# Shaping a minibinder against YmcA

The target is YmcA from Terrilactibacillus, a cell fate regulator of the YheA/YmcA/DUF963 family involved in sporulation, competence and biofilm development. Its binding site is a helical surface where leucines, isoleucines, valines and alanines form a nonpolar patch, with charged residues nearby.

Target sequence: MTHYSKEDILKKAEAIADKIGKMELVEIYRQAEQKIDKNKKVQDLIAQIKRLQKESVNLQHFQKHEAYKQNEAKIDALNKELNSIPIVQSFRQYQEEVNDLLQFVSSDLTQKVLKALEQTESPNSFEK

Starting minibinder, 63 residues: MPSFYERAEREFREALRRLRGEEAKREIRRILERALREAEEEGASIEEVVKIIAEGIYYMATA

Folding the sequences together gives this model.
């Protein structure tokens, strides 16, 4: 009897995600994300940055170097303003911690899968 | 990046824009299931398969 079906993989992935999602760190991250989404000042700054970034791509493509430099300076100033907002600072810190946790999980999972495949080297899938 | 990976990642992000909580987790699970099938059809490496699984875990955990 095998435990390696796609259904088994999905069930285990869901179980892992449920455990991680109940961690206090991840709950706090979700709360911080909701505060960001509802903050009009933050959302306005983000929208301005996105608009200017699109302009910079075009200005660089058409080799409008002085306008590009001025546009990048505006983006830098807006990013400094955005990063000065306390809820943004908190969100970025929690985001980094969650990303670090999930990179560790991904690395650990990769290692275990590769190790398991080495031990069962013959089961190359000749199935259709 | 393989195309099945890019499709799934885009759909994961879209699911979190539209949905929250348990509904988002169900949609992300569905997207992951399809991505695993596509990965098999496209002959994805084991590393690519593990990466999309980890991506699915990330989006389900943060939904």
């Amino acid at each position: 009897m095998t435990h390696y079906s796609k259904e088994d993989i999905l069930k285990k992935a869901e179980a892992i995600a449920d455990k991680i999602g109940k961690m206090e760190l991840v709950e706090i991250y979700r709360q911080a994300e909701q505060k960001i989404d509802k903050n009009k000042k933050v959302q306005d700054l983000i929208a301005q940055i996105k608009r200017l970034q699109k302009e910079s791509v075009n200005l660089q493509h058409f080799q409008k170097h002085e306008a590009y430099k001025q546009n990048e300076a505006k983006i830098d100033a807006l990013n400094k303003e955005l990063n000065s907002i306390p809820i943004v600072q908190s969100f970025r810190q929690y985001q980094e911690e969650v990303n670090d946790l999930l990179q560790f999980v991904s690395s650990d999972l990769t290692q275990k899968v590769l190790k398991a495949l080495e031990q069962t080297e013959s089961p190359n899938s000749f199935e259709k | 990046m393989p195309s099945f990976y890019e499709r799934a990642e885009r759909e994961f992000r879209e699911a979190l824009r539209r949905l929250r909580g348990e509904e988002a987790k169900r949609e992300i699970r569905r997207i992951l299931e399809r991505a695993l099938r596509e990965a098999e059809e496209e002959g994805a490496s084991i590393e690519e398969v593990v990466k999309i699984i980890a991506e699915g875990i990330y989006y389900m955990a943060t939904a």

Every structure and every statement about binding here comes from computation, and none from experiment.

At the start, the binder's second helix covers target Leu10 and forms salt bridges with target Lys6, Glu14 and Asp18. Its third helix lies against two stretches of the target, one from Ile9 to Arg30 and one from Leu102 to Leu117. Each trial makes one swap in the working design, the best binder so far, and is judged against it.

## The first helix and the tail

What does Leu16Lys do in the binder's first helix? It is predicted to strengthen binding. The leucine has no lasting contact with the target, whereas the lysine forms a salt bridge with target Glu33. Binder Tyr58 also picks up a contact with target Val98. The new charge pair is the likeliest source of the gain, and Lys16 joins the working design.

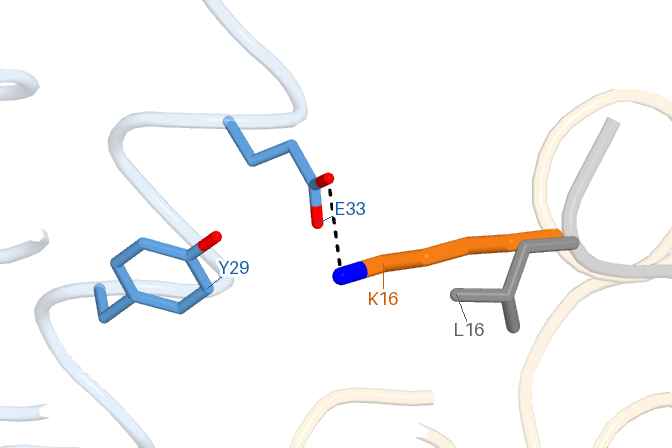
Leu16Lys near target Tyr29 and Glu33, with the old side chain in gray, the new one in orange and target residues in blue. Throughout, dashed lines are the polar contacts of just the one model drawn; the text follows the consensus of the predictions, so the two can differ.

How does Ala63Val fare at the binder's tail? Predicted binding stays about level, so alanine remains. Either side chain only grazes target Arg30. Binder Arg20 loses its salt bridge to target Asp37, and binder Leu36 and Glu40 lose touch with target Phe126, at no apparent net cost.

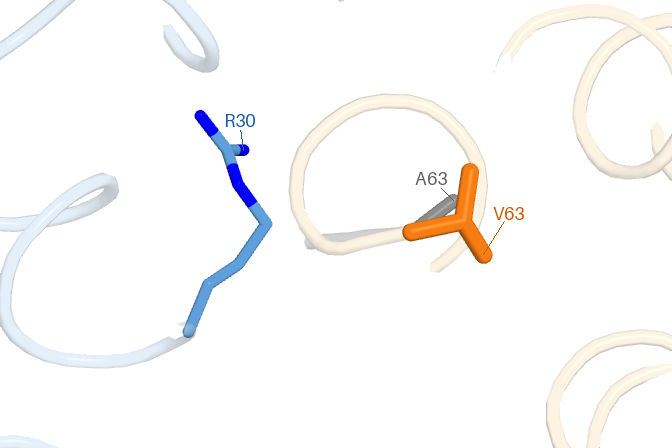
Ala63Val beside target Arg30.

## Along the second and third helices

What happens with Glu40Gln in the second helix? The swap is predicted to weaken binding greatly and is dropped. Glutamate rests against target Lys6 and Phe126 and forms a salt bridge with that lysine. Glutamine holds neither residue steadily, and binder Leu36 also loses target Phe126. Since the two side chains are nearly the same size, the missing charge is the probable cause.

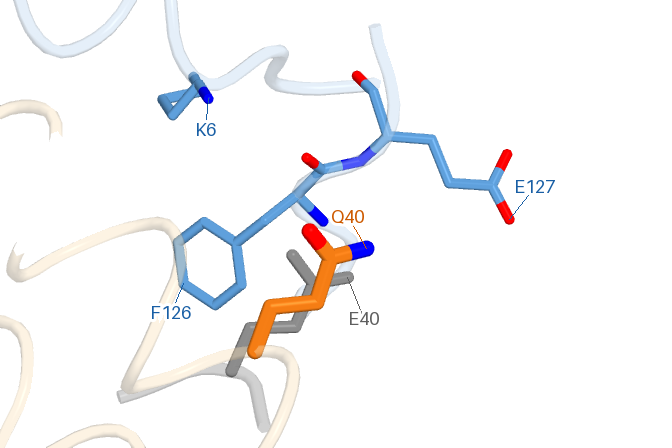
Glu40Gln with target Lys6, Phe126 and Glu127.

Does Ala54Ser make a difference in the third helix? It leaves predicted binding much as it is, and alanine stays. The alanine sits against target Ser106, while the serine forms a hydrogen bond to it. A hydroxyl must give up bonds to water to make one at an interface, which may be why the exchange comes out even.

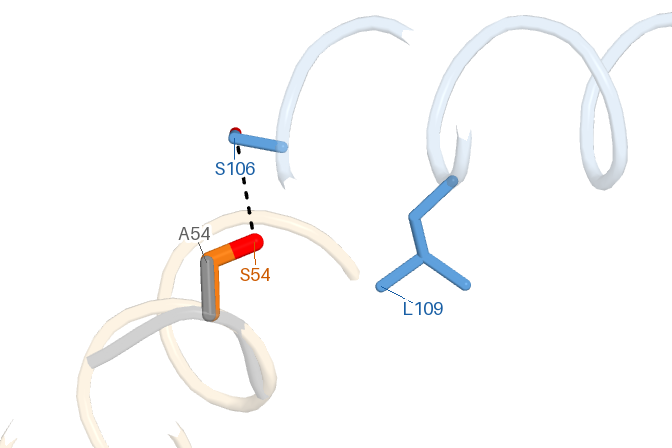
Ala54Ser with target Ser106 and Leu109.

What about Thr62Ile, at the end of the same helix? This swap is predicted to boost binding and is carried forward. Both residues lean on target Tyr29, but isoleucine replaces the hydroxyl with a little more hydrocarbon, which plausibly suits the aromatic ring better. The gain comes even though binder Leu36 loses its contact with target Phe126.

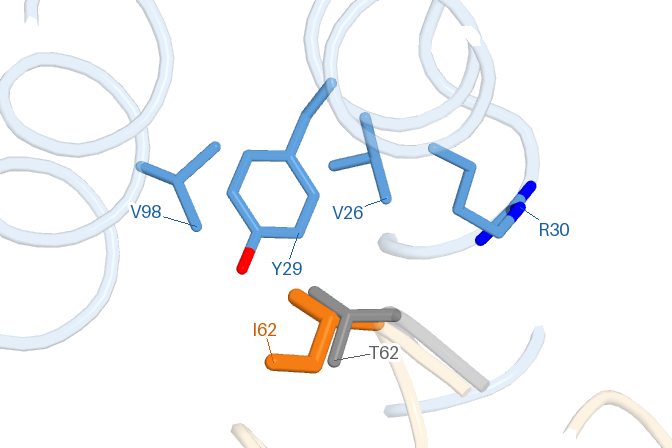
Thr62Ile among target Val26, Tyr29, Arg30 and Val98.

How does the neighboring swap, Ala61Gln, turn out? It is predicted to diminish binding severely, so alanine is retained. The alanine nestles against target Ala17 and Ile20 and makes a backbone hydrogen bond to target Arg30. The glutamine variant cannot be placed reliably on the target, so its contacts are unknown, but a lack of room is a reasonable guess.

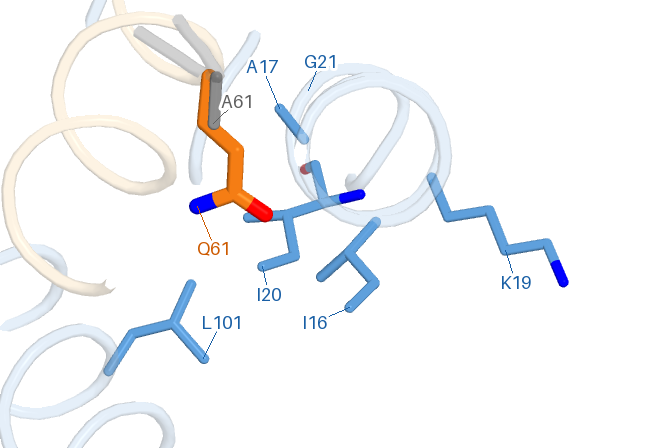
Ala61Gln laid onto the earlier design's pose, near target Ala17, Ile20 and Gly21.

What comes of reversing a third-helix charge with Glu55Arg? Binding is predicted to hold steady, and the swap is not kept. Glutamate merely brushes target Leu102, and arginine finds no regular partner. The position seems too loosely engaged for the sign of its charge to matter.

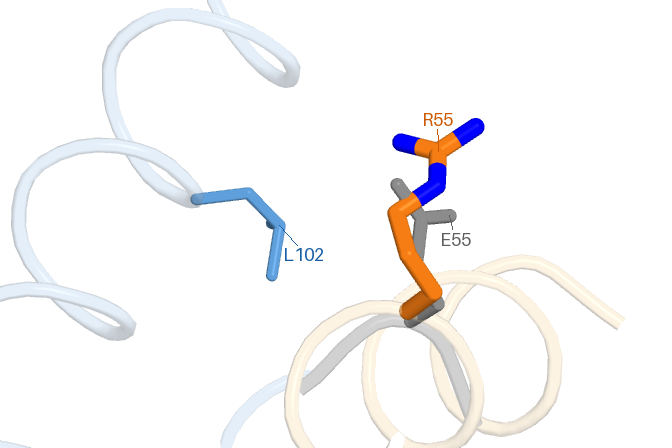
Glu55Arg beside target Leu102.

Back in the second helix, what does Glu40Met do? It is predicted to weaken binding sharply and is set aside. The salt bridge with target Lys6 gives way to a glancing touch, and binder Leu36 comes off target Leu10. Binder Glu33 no longer sits close to the like-charged target Glu7, but any relief from that appears too small to compensate.

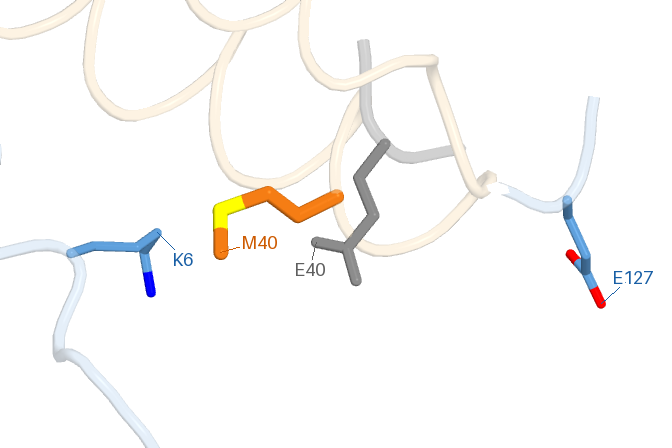
Glu40Met with target Lys6 and Glu127.

How much does Ile57Leu, an exchange of isomers in the third helix, matter? It is predicted to diminish binding greatly, and isoleucine stays. Isoleucine touches target Ala13, Ile16 and Ala17, while leucine keeps the latter two and loses Ala13. The side chains match in size and are both nonpolar, so the fit probably depends on where the chain branches.

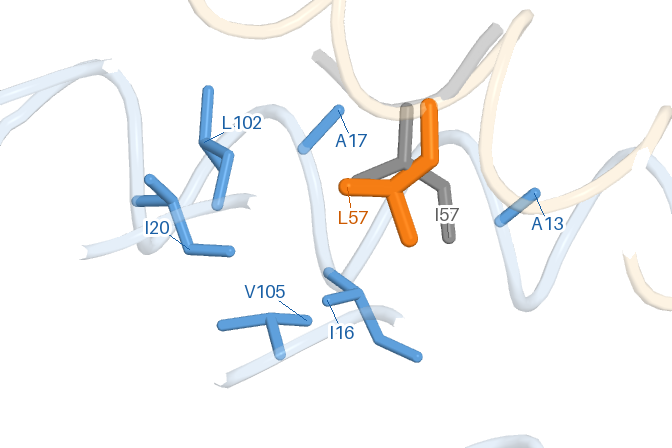
Ile57Leu facing target Ala13, Ile16 and Ala17.

## The edges of the interface

What follows from Ile62Trp at the tip of the third helix? The swap is predicted to weaken binding drastically and is discarded. Isoleucine lies against target Tyr29, whereas the tryptophan variant yields no trustworthy arrangement of the complex. Taken with the threonine comparison, this suggests a spot that welcomes a medium nonpolar side chain but cannot house a double ring.

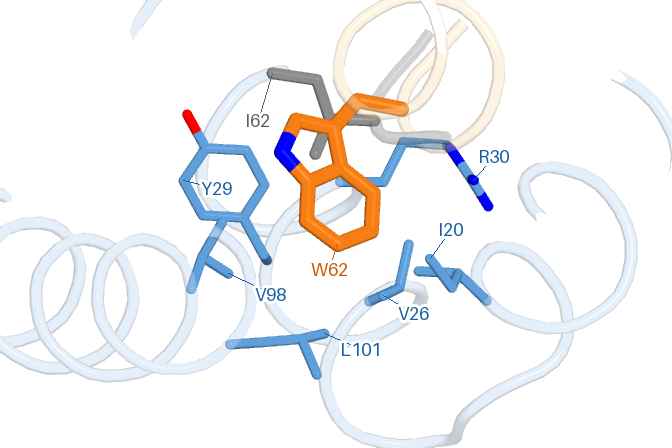
Ile62Trp among target Val26, Tyr29, Arg30 and Val98.

And how does the tail respond to Ala63Tyr? This is predicted to diminish binding, so alanine stays again. Like alanine and valine, tyrosine only skims target Arg30, but here binder Met60 loses its contact with target Ala17. The ring may disturb how the end of the helix sits, although its own contacts do not explain the loss.

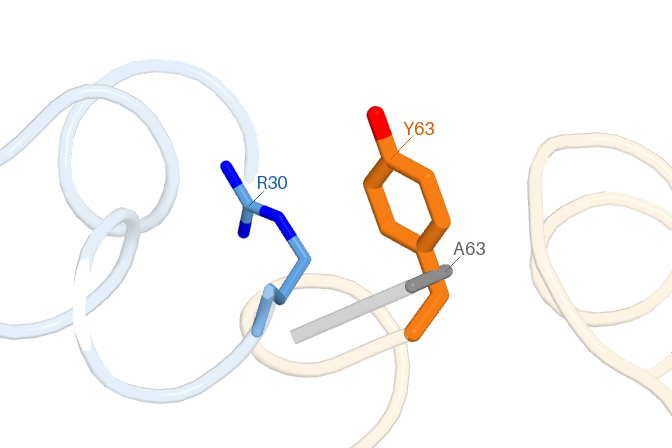
Ala63Tyr beside target Arg30.

What if Glu40Gly removes that second-helix side chain altogether? It is predicted to weaken binding and is not adopted. Glycine makes no stable contact with the target, so the salt bridge to target Lys6 disappears, as it does with glutamine and methionine. That shared loss points to the charge pair. The contacts do not show why glycine costs less than the other two.

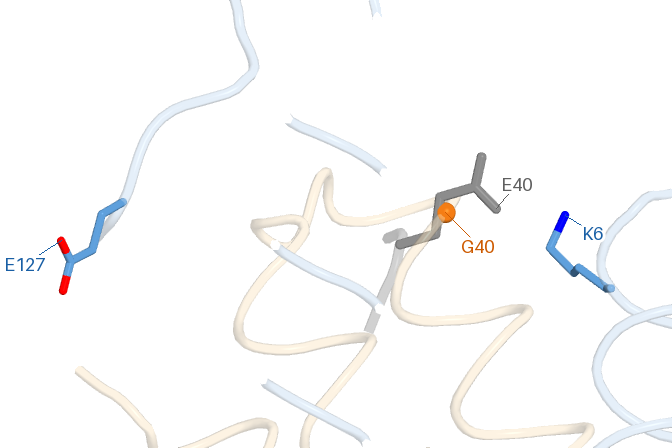
Glu40Gly with target Lys6 and Glu127.

## Opposite target Leu102

What is the effect of Tyr58Arg in the third helix? Predicted binding is essentially unchanged, and the working design keeps its tyrosine. That ring touches target Val98 and Leu102 and forms a hydrogen bond with target Asn99. Arginine retains only the Leu102 contact, which suggests that the other two add little on balance.

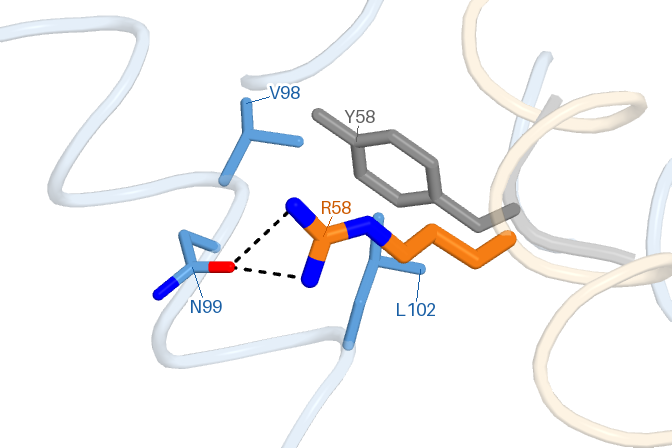
Tyr58Arg with target Val98, Asn99 and Leu102.

How does Tyr58Asn compare? It is predicted to strengthen binding and enters the working design. Asparagine also gives up target Val98 and Asn99 while staying against target Leu102, but it adds hydrogen bonds to the backbone of Leu102 and to target Ser106. Its short amide can both donate and accept hydrogen bonds, and these new links, which neither tyrosine nor arginine makes, probably account for the gain.

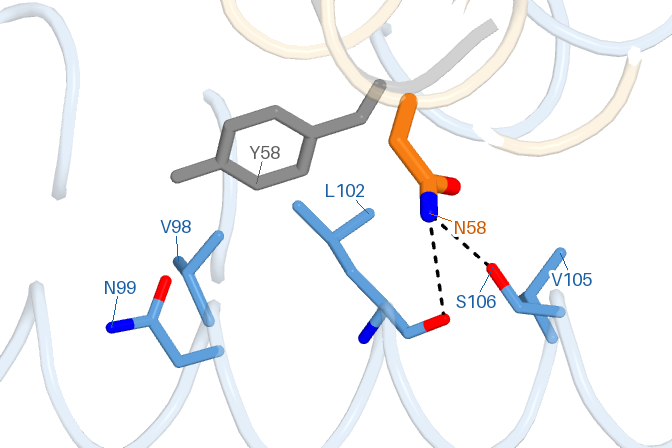
Tyr58Asn with target Val98, Asn99, Leu102 and Ser106.

## The patch from target Leu10 to Ile20

What does Leu32Tyr bring to the second helix? It is predicted to diminish binding steeply, so leucine remains. Both side chains contact target Leu10, and the differences appear nearby. Binder Arg29 loses a salt bridge to target Glu7, and binder Leu36 leaves target Lys6, while the like charges of binder Glu33 and target Glu7 also part. The bulkier ring may push this helix out of position.

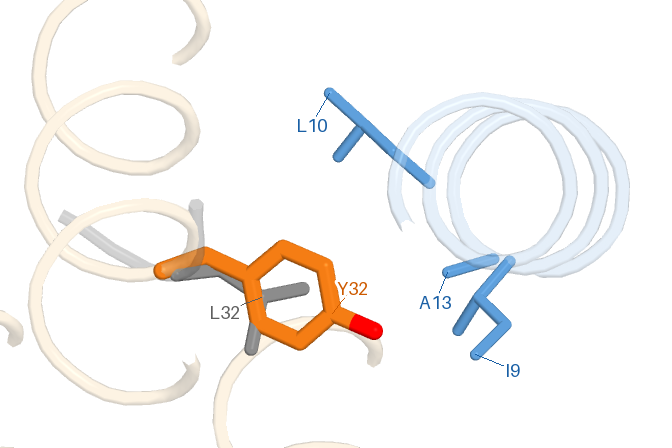
Leu32Tyr facing target Ile9, Leu10 and Ala13.

How does a nonpolar ring do in the third helix, with Ala61Phe? The swap is predicted to weaken binding greatly and is rejected. Alanine fits against target Ala17 and Ile20 with its backbone bond to target Arg30, but the variant's placement is too uncertain to interpret. Polar glutamine and nonpolar phenylalanine both fare badly here, so size is the likely problem.

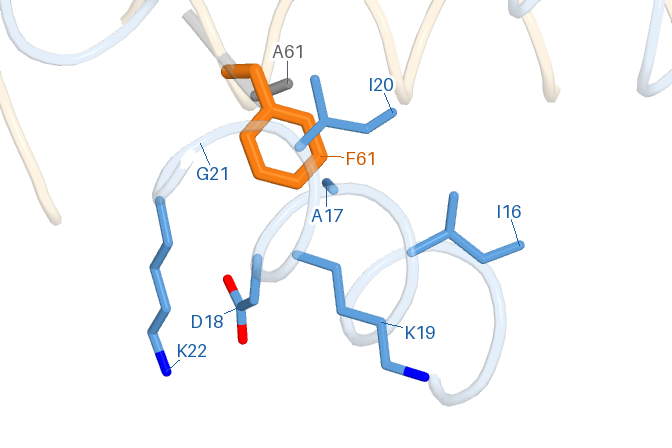
Ala61Phe laid onto the earlier design's pose, near target Ala17, Ile20 and Gly21.

One turn back, what does Ile57Glu do? It is predicted to diminish binding severely, and isoleucine is kept. No dependable model of this complex emerges. Isoleucine's partners, target Ala13, Ile16 and Ala17, are all nonpolar, so a glutamate in its place would presumably shed water with little to offset its charge.

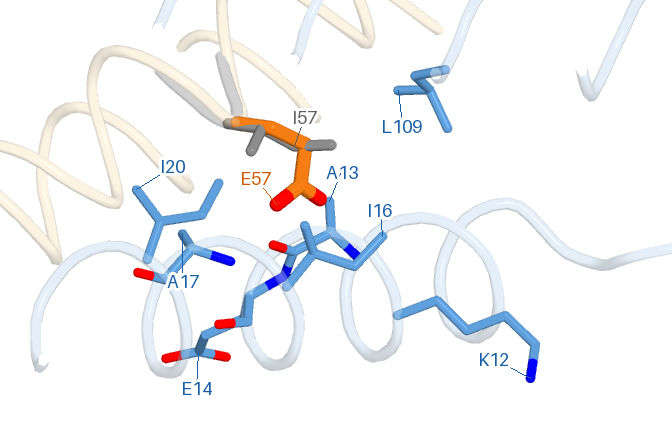
Ile57Glu laid onto the earlier design's pose, near target Ala13, Ile16 and Ala17.

## The first helix near target Lys50

What happens when Arg17Asn takes a positive charge off the first helix? Binding is predicted to stay about the same, so arginine remains. It sits close to the similarly charged target Lys50, while asparagine has no persistent target contact. The repulsion may be mild to begin with, since long, flexible side chains can move apart and water screens their charges.

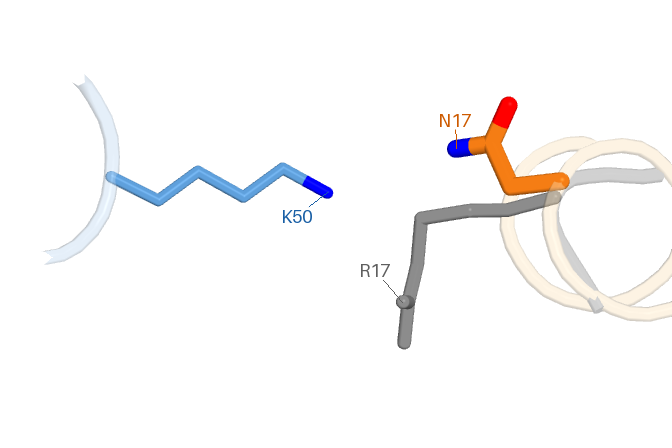
Arg17Asn beside target Lys50.

## The whole interface

Which design comes out best overall? It is the one carrying Leu16Lys, Thr62Ile and Tyr58Asn. Together these swaps are predicted to strengthen binding greatly over the start, and the interface is modelled with confidence.

Final sequence: MPSFYERAEREFREAKRRLRGEEAKREIRRILERALREAEEEGASIEEVVKIIAEGINYMAIA

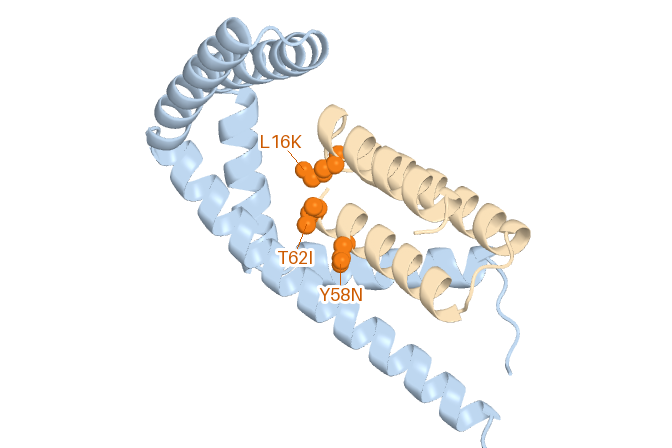
The final complex, with the target in pale blue, the binder in pale orange and the side chains that differ from the start as orange spheres.

So what does this target want from a binder? The predictions favor a closely fitted nonpolar center: binder Ile57 against target Ala13, Ile16 and Ala17, a small Ala61 against target Ala17 and Ile20, and Leu32 on target Leu10. Binder Leu36, Ile46, Val50, Ile53 and Met60 extend that surface, though no trial tests them. At binder position 62, isoleucine is preferred to threonine or tryptophan, although its contact with target Tyr29 is not among those seen in the final complex.

Around that center, the predictions favor polar side chains with specific partners: binder Glu40 for target Lys6, binder Lys16 for target Glu33, and binder Asn58 for target Ser106 and the backbone of target Leu102. Binder positions 17, 54 and 55 tolerate the swap tried at each, and position 63 accepts valine. The changes to avoid, as modelled, are bulky side chains at binder positions 32, 61, 62 and 63, different branching or a charge at 57, and loss of the negative charge at 40.